# Designing a minibinder for 3-hydroxyacyl-ACP dehydratase

The target is 3-hydroxyacyl-ACP dehydratase from Actinomycetes.

Target sequence: MIDHAGIRNIIPHRHPVLLVDAVLELSPFDRIVTVKAISGSEPCYARMAEGLGSSAFAYPKPLLIESFAQSGAVLWLESIKSRGESLNGTLIFAAARNVEFHRPVYPGDTVRHTLKIDQLVGNNAFLSGRSFVGDEPVMTVAEAIAVVRPNEGIARRA

Starting binder: MKIKNIKIDLEKVKKAADTPDSIFDIKVKMLEKMLEADIDADRLDLVLKVEPDGVYLTITYDDDDD

A model of the two together, with the target as the first chain:
């Protein structure tokens, strides 16, 4: 288990776009389970008009995807760290394929992301996963591709 | 099938951010543009490309036709 303070030491993301609350399980080079609670106080709800129906408060799909991607970044960076290494470059998700949304997510829900690494090619990882609220799937990602883009200023690091 | 293309111009991000360039500033701007696009689809693909002048995101999806 990694608490939120620990996550801030792994990935550079910060409020208002640090979208992983805790890591429940992590097996390096294998799988991760994370959670993100969805609050009515999220920045995405800051300027909602009055009188909107309940469906207007569905958590935005781009943010759900980002929360999933940050969970993958935690897995990959912790995997590299478990070898005693550090990333020589910047981690970027170059693709996400067959992203399916099954149910909306609302304030009061807790999203649980379960991701696994399916294949490694050099320093690049191919991941898949599902996101749940309770026992109900809300999103499935058939393939996400994490690549390392060299930083020119730090490309000489070993 | 529909395609949405989003570009983050690195020069515009540098001018607006007040801070040194970082991948974080680019990610925040990309998320803002994805939210503005308001794509209503149950299934989509995303491809991101990094070029010298900017970051490009291609979103491929079908209209929601349940």
């Amino acid at each position: 288990m990694i608490d939120h303070a620990g996550i801030r030491n792994i990935i550079p993301h910060r409020h208002p776009v640090l979208l992983v609350d805790a890591v429940l399980e992590l097996s390096p080079f294998d799988r991760i389970v994370t959670v993100k609670a969805i609050s009515g106080s999220e920045p995405c709800y800051a300027r909602m008009a009055e009188g909107l129906g309940s469906s207007a408060f569905a958590y935005p799909k781009p943010l759900l995807i980002e929360s999933f991607a940050q969970s993958g970044a935690v897995l990959w960076l912790e995997s590299i760290k478990s070898r005693g290494e550090s990333l020589n470059g910047t981690l970027i998700f170059a693709a996400a394929r067959n992203v399916e949304f099954h149910r909306p997510v609302y304030p009061g829900d807790t999203v649980r992301h379960t991701l696994k690494i399916d294949q490694l090619v050099g320093n690049n990882a191919f991941l898949s996963g599902r996101s749940f609220v309770g026992d109900e799937p809300v999103m499935t990602v058939a393939e996400a591709i994490a690549v390392v883009r060299p930083n020119e200023g730090i490309a000489r690091r070993a | 099938m529909k395609i949405k293309n989003i570009k983050i111009d690195l020069e515009k991000v540098k001018k607006a951010a007040d801070t040194p360039d970082s991948i974080f500033d680019i990610k925040v701007k990309m998320l803002e543009k994805m939210l503005e696009a308001d794509i209503d689809a149950d299934r989509l693909d995303l491809v991101l490309k990094v070029e010298p002048d900017g970051v490009y995101l291609t979103i491929t999806y079908d209209d929601d036709d349940d």

Every structure and binding outcome here is computed, and none comes from an experiment.

## The second helix and second strand

The first variant is Phe24Gly/Lys27Ser, in the binder's second helix. Phe24 rests against target His13, Arg14 and Val17, while Lys27 grazes His13, Glu66 and Leu91. With these substitutions, the binder is expected to bind less tightly. Gly24 only brushes His13, Ser27 only brushes Glu66, and the binder shifts. Shortening both side chains probably removes useful contact surface.

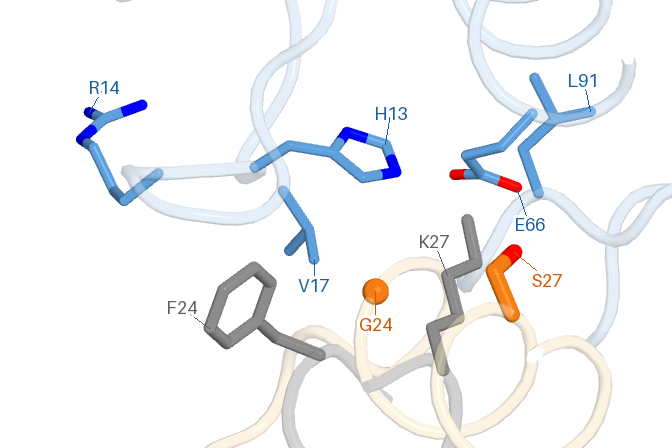
Phe24Gly/Lys27Ser near target His13, Arg14, Val17, Glu66 and Leu91, with old side chains gray, new ones orange and target residues blue. In every panel, a dashed line is a polar contact in that particular model; the text follows the consensus of the predictions, so the two can differ.

Asp45Tyr replaces a second-strand side chain that hydrogen-bonds to the backbone of target Asn98. The running best, still the starting design, is predicted to be by far the better binder. The variant has no reliable placement, perhaps because a bulky ring cannot reproduce aspartate's short hydrogen-bonding reach.

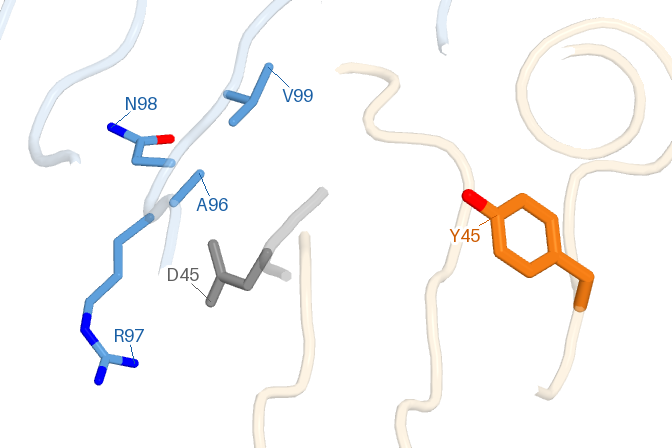
Asp45Tyr, overlaid on the earlier pose, beside target Ala96 to Val99.

Leu31Arg alters a helix residue lying against target Val17 and Glu66. Against the running best, it likely loses heavily on binding. Arg31 touches Val17 and Leu63 but forms no salt bridge with Glu66, so its charge may sit uncompensated among nonpolar groups.

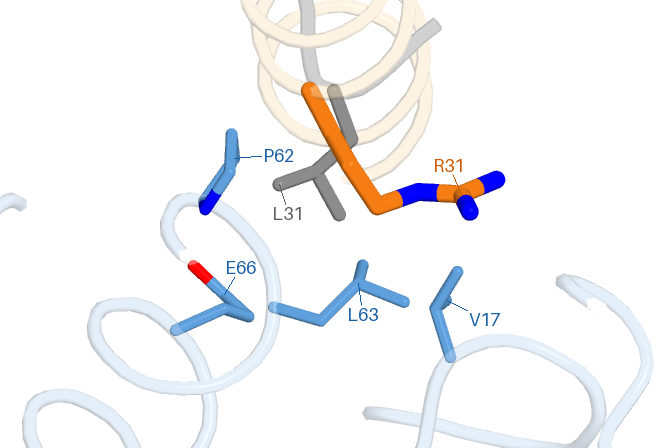
Leu31Arg with target Val17, Pro62, Leu63 and Glu66.

In Leu46Lys/Leu48Val, both original leucines pair with a target strand through their backbones, at Ala96 and Ala94 respectively. They also pack against those alanines, and Leu46 reaches target Ile65. The change is predicted to hurt binding badly. No dependable complex emerges. Burying lysine is a plausible cause, though the smaller valine may contribute.

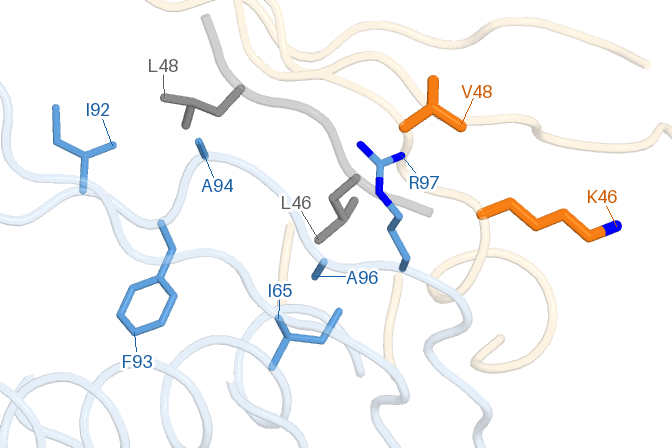
Leu46Lys/Leu48Val, overlaid on the earlier pose, near target Ile65, Phe93, Ala94 and Ala96.

## The Pro62 patch and the neighboring loop

Binder Leu35, in the second helix, covers target Pro60, Pro62 and Leu63. With Leu35Tyr, weaker binding is expected. Tyr35 keeps only Pro60, suggesting that a flat ring fits this patch less well than a branched aliphatic chain.

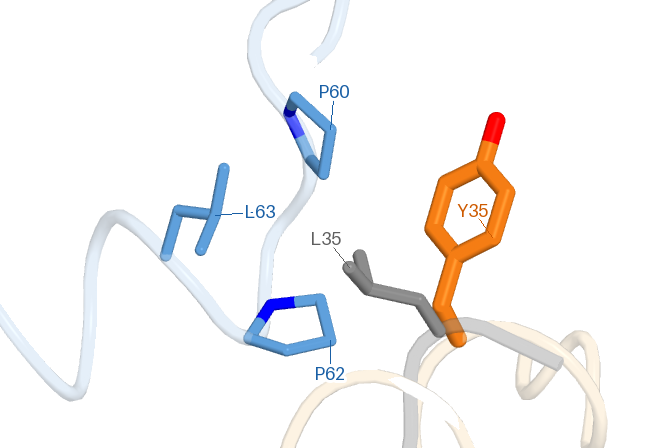
Leu35Tyr with target Pro60, Pro62 and Leu63.

Ala41Asp/Asp42Gln changes the loop before the binder's second strand. Ala41 makes a backbone hydrogen bond to target Lys61, while Asp42 forms a salt bridge with Lys61 and pairs with the Phe101 backbone. Of the two designs, the running best is predicted to bind far better. The backbone bonds survive, but the salt bridge goes, and a new one from binder Arg43 to target Glu100 apparently cannot compensate. Either substitution could be responsible.

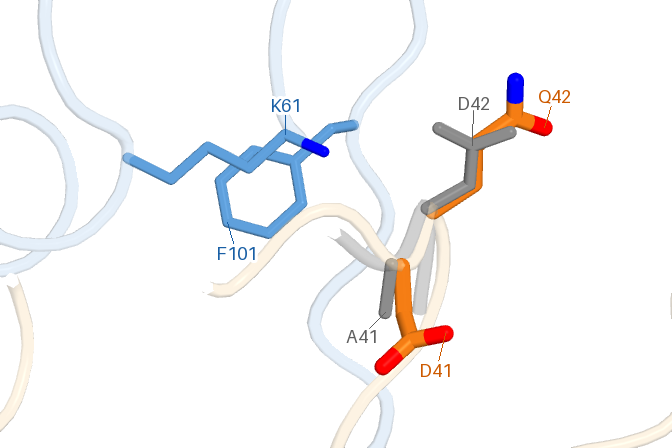
Ala41Asp/Asp42Gln with target Lys61 and Phe101.

Leu35Ile returns to the leucine over target Pro60, Pro62 and Leu63. Against the running best, it likely wins on binding, and it is carried forward. Ile35 keeps all three contacts, and binder Leu31 now reaches Pro62. That also happened with Tyr35, so the benefit more plausibly comes from isoleucine's own fit.

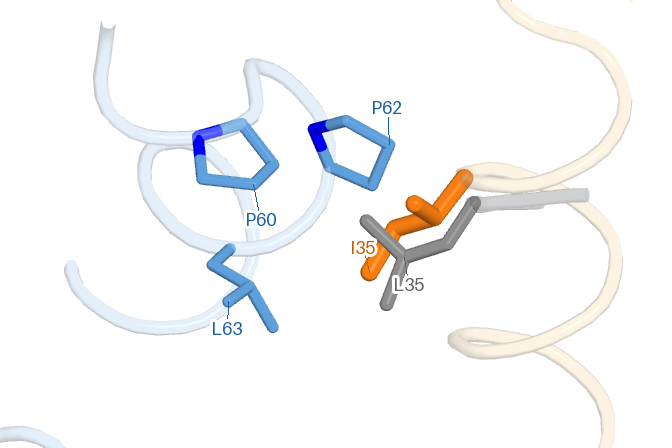
Leu35Ile with target Pro60, Pro62 and Leu63.

Ala41Glu/Leu44Ile alters the alanine bonded to target Lys61 and a strand leucine that pairs with Val99 and packs against Val99 and Phe101. The change is predicted to hurt binding. Both new residues retain these contacts, leaving the loss unexplained.

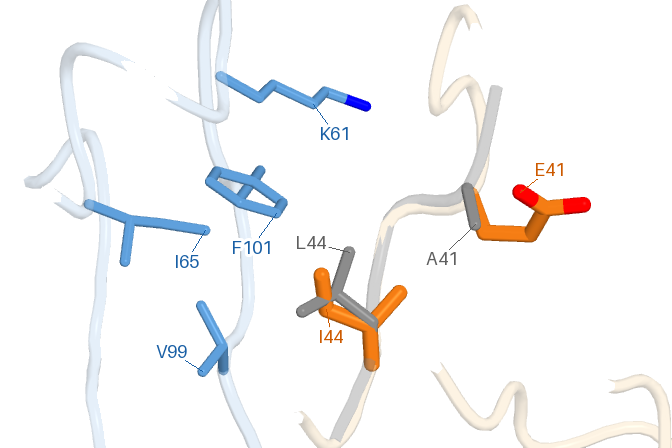
Ala41Glu/Leu44Ile with target Lys61, Ile65, Val99 and Phe101.

## Along the paired strands

Asp45Val revisits the aspartate bonded to the backbone of target Asn98. With valine there, the binder is expected to bind far less tightly. Val45 leans on target Arg97, but its side chain cannot hydrogen-bond. Alongside the tyrosine result, this suggests the polar contact matters.

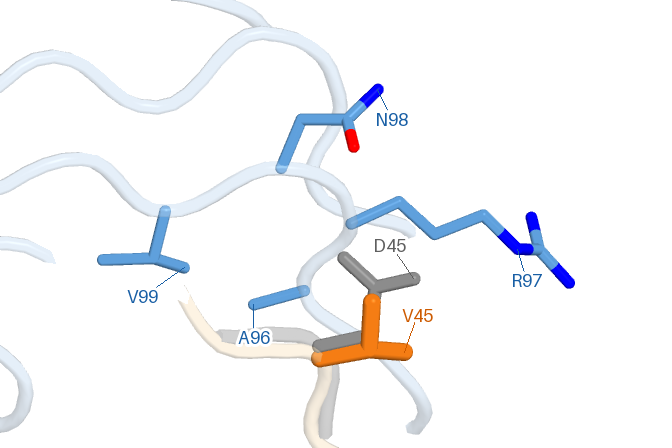
Asp45Val beside target Ala96 to Val99.

Ala41Gln changes only the loop alanine whose backbone bonds to target Lys61. The better predicted binder is the running best. The bond persists, and Lys61 even gains bonds to binder Asp40 and Asp42, so the contacts offer no explanation. Every variant with a larger residue here has lost ground, hinting that the loop prefers a small one.

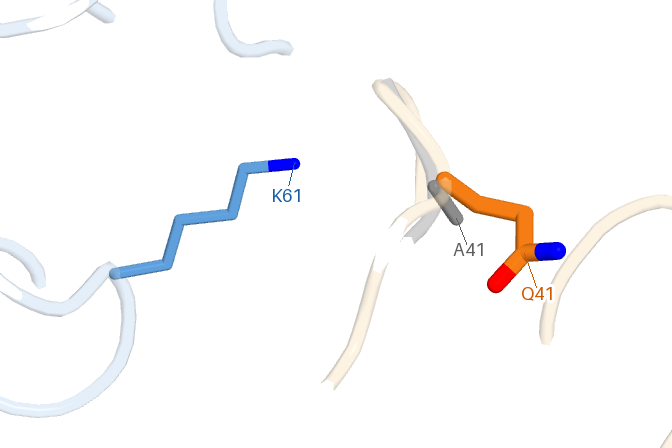
Ala41Gln beside target Lys61.

Leu48Ile swaps the strand leucine that pairs with and packs against target Ala94. It likely ties with the running best on binding and is not kept. Ile48 adds target Phe93, while binder Leu46 trades Ile65 and Ala96 packing for Phe93. The gains and losses may cancel.

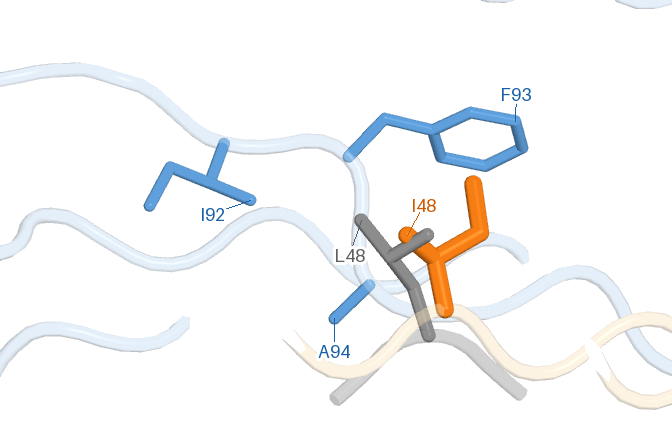
Leu48Ile with target Ile92, Phe93 and Ala94.

Asp18Lys/Val47Glu combines a loop residue lacking steady target contact with a strand residue that skims target Ala94 and Ala95. The change is predicted to be roughly neutral for binding and is set aside. The new residues are just as peripheral, which probably lets them tolerate the altered charges.

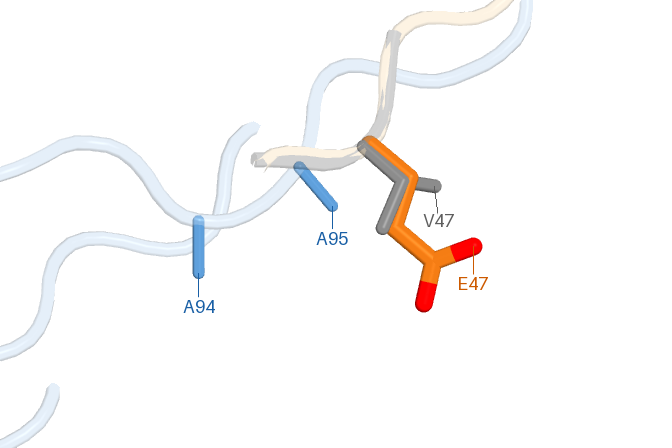
Val47Glu beside target Ala94 and Ala95.

In Met34Val/Asp45Gln, the helix methionine touches target Pro62 and the aspartate bonds to the Asn98 backbone. With this pair, much weaker binding is expected. Val34 still meets Pro62, but Gln45 lies against target Arg97 without the hydrogen bond, and binder Leu46 loses its packing on Ile65 and Ala96. Earlier results make position 45 the likelier cause, although Val34 may contribute.

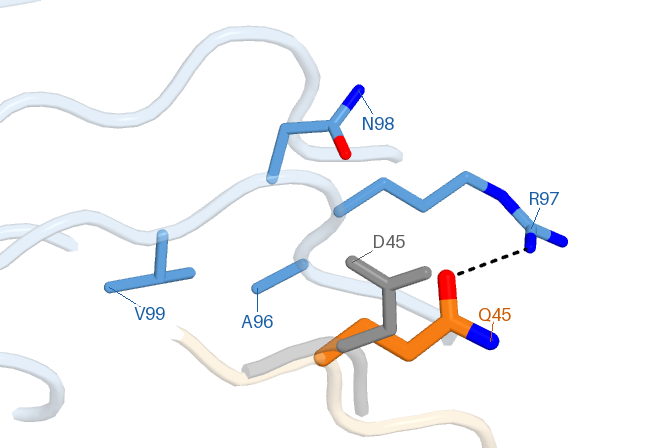
Asp45Gln beside target Ala96 to Val99.

## The binder's periphery and the second helix

Asp63Ser changes a residue in the binder's acidic tail with no lasting target contact. Neither design is predicted to be clearly the better binder, so the running best stands. Ser63 also stays clear of the target, which probably explains the indifference.

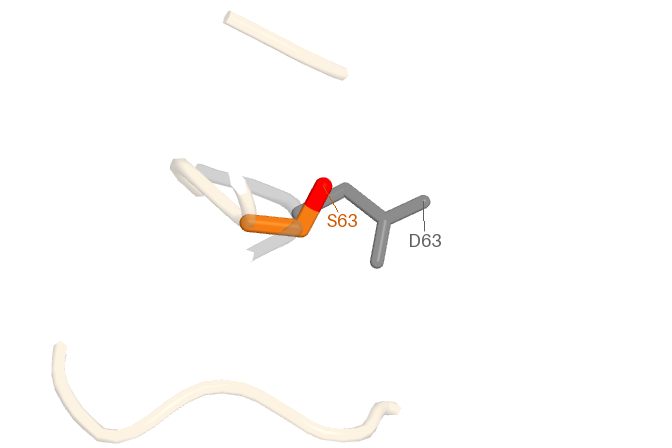
Asp63Ser, with no target residue near enough to show.

Ser22Leu/Phe24Gln lies early in the second helix, where Ser22 grazes target Ala155 and Phe24 now packs only against Val17. The variant likely wins on binding by a wide margin and becomes the running best. Leu22 packs against target Ile154, Ala155 and Arg157. Gln24 hydrogen-bonds to the backbones of target Arg14 and His15 while lying against Arg14 and Val17, and binder Val28 gains target Pro16. Added nonpolar contact and an amide suited to exposed backbone could both help, but their shares cannot be separated.

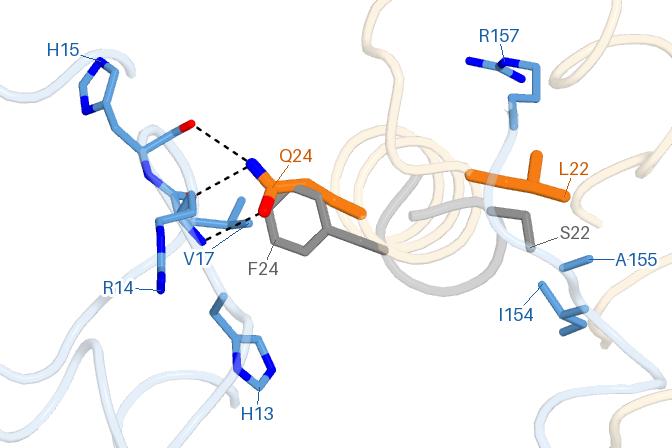
Ser22Leu/Phe24Gln with target His13 to His15, Val17, Ile154, Ala155 and Arg157.

In Ile23Glu/Ile26Val, Ile23 only brushes target Thr90 and Ile154, while Ile26 packs against Ile154. The change is predicted to be about neutral for binding and is not adopted. Glu23 remains marginal and Val26 still reaches Ile154, so little seems to be lost.

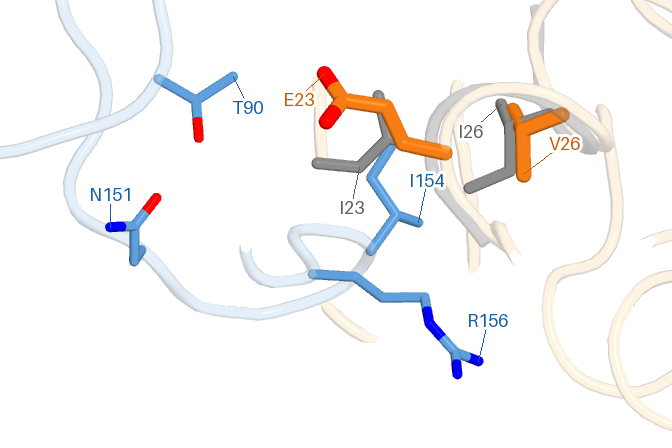
Ile23Glu/Ile26Val with target Thr90, Asn151, Ile154 and Arg156.

Ile23Glu/Met34Gln changes that same lightly engaged isoleucine and the methionine against target Pro62. With these substitutions, the binder is expected to bind far less tightly. It finds no trustworthy position on the target. Since Glu23 was tolerated alongside Val26, suspicion falls on putting polar glutamine against the proline, though that is not tested alone.

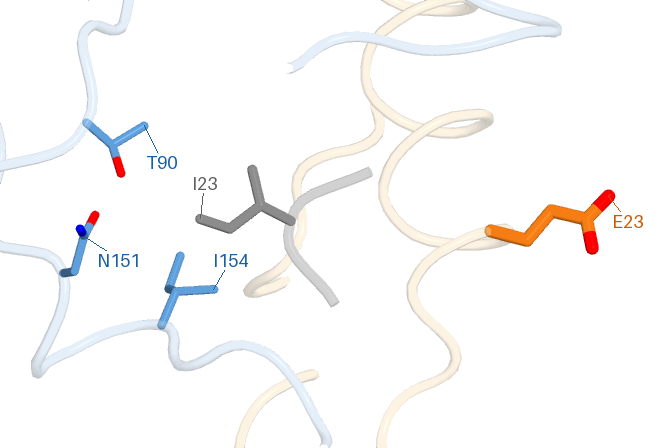
Ile23Glu, overlaid on the earlier pose, near target Thr90, Asn151 and Ile154.

Ile3Thr/Lys14Arg alters a first-strand residue without steady target contact and a first-helix lysine that grazes target Arg157. Neither design comes out clearly ahead in predicted binding, and the running best stays. Neither new residue holds a contact, so both positions probably contribute little.

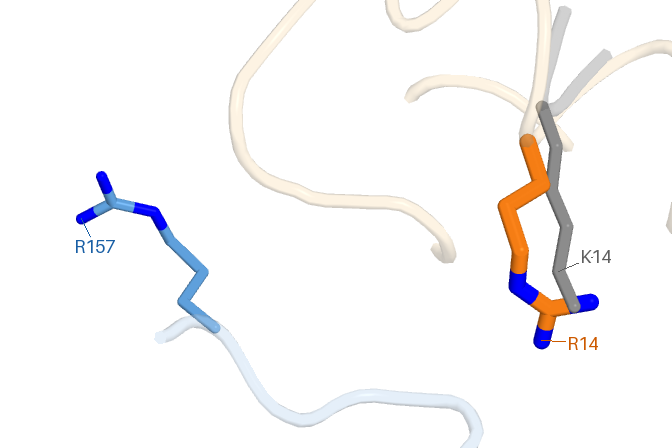
Lys14Arg near target Arg157.

## What the target wants from a binder

The best design carries Ser22Leu/Phe24Gln/Leu35Ile. Its interface is confidently modelled, and it is predicted to bind far better than the starting design.

Final binder: MKIKNIKIDLEKVKKAADTPDLIQDIKVKMLEKMIEADIDADRLDLVLKVEPDGVYLTITYDDDDD

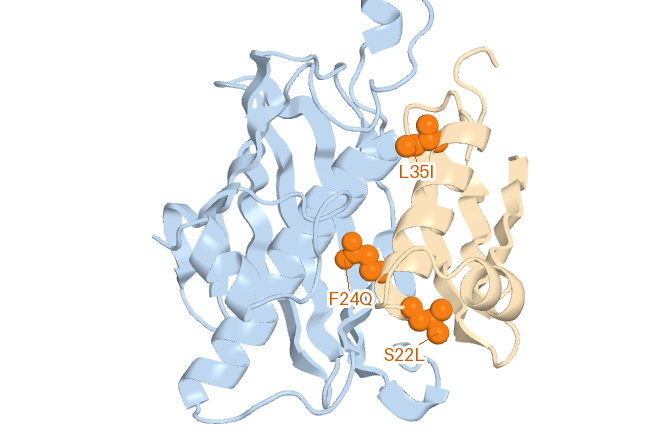
The final complex, with the target pale blue, the binder pale orange and side chains that differ from the start as orange spheres.

The predictions favor a binder strand that pairs with target Ala94, Ala96, Val99 and Phe101. Its nonpolar side chains are Leu44, Leu46 and either leucine or isoleucine at 48, while Asp45 bonds to the target's Asn98 backbone. The preceding loop does best with Ala41 and Asp42, although Asp42's salt bridge to target Lys61 is not a steady feature of the final model.

On the binder's second helix, the predictions favor nonpolar Leu31, Met34 and Ile35 over the patch around target Pro62. They also favor Leu22 against target Ile154, Ala155 and Arg157, together with Gln24 bonding to the Arg14 and His15 backbones. Binder Asp25 and Lys27 add salt bridges to target Arg157 and Glu66, respectively.

The models argue against replacing Asp45, enlarging Ala41, or placing arginine at 31 or tyrosine at 35. Less certainly, since the evidence comes from paired substitutions, they disfavor lysine at 46, glutamine at 34 and trimming positions 24 and 27 together. Changes at peripheral binder positions 3, 14, 18, 47 and 63 make little predicted difference.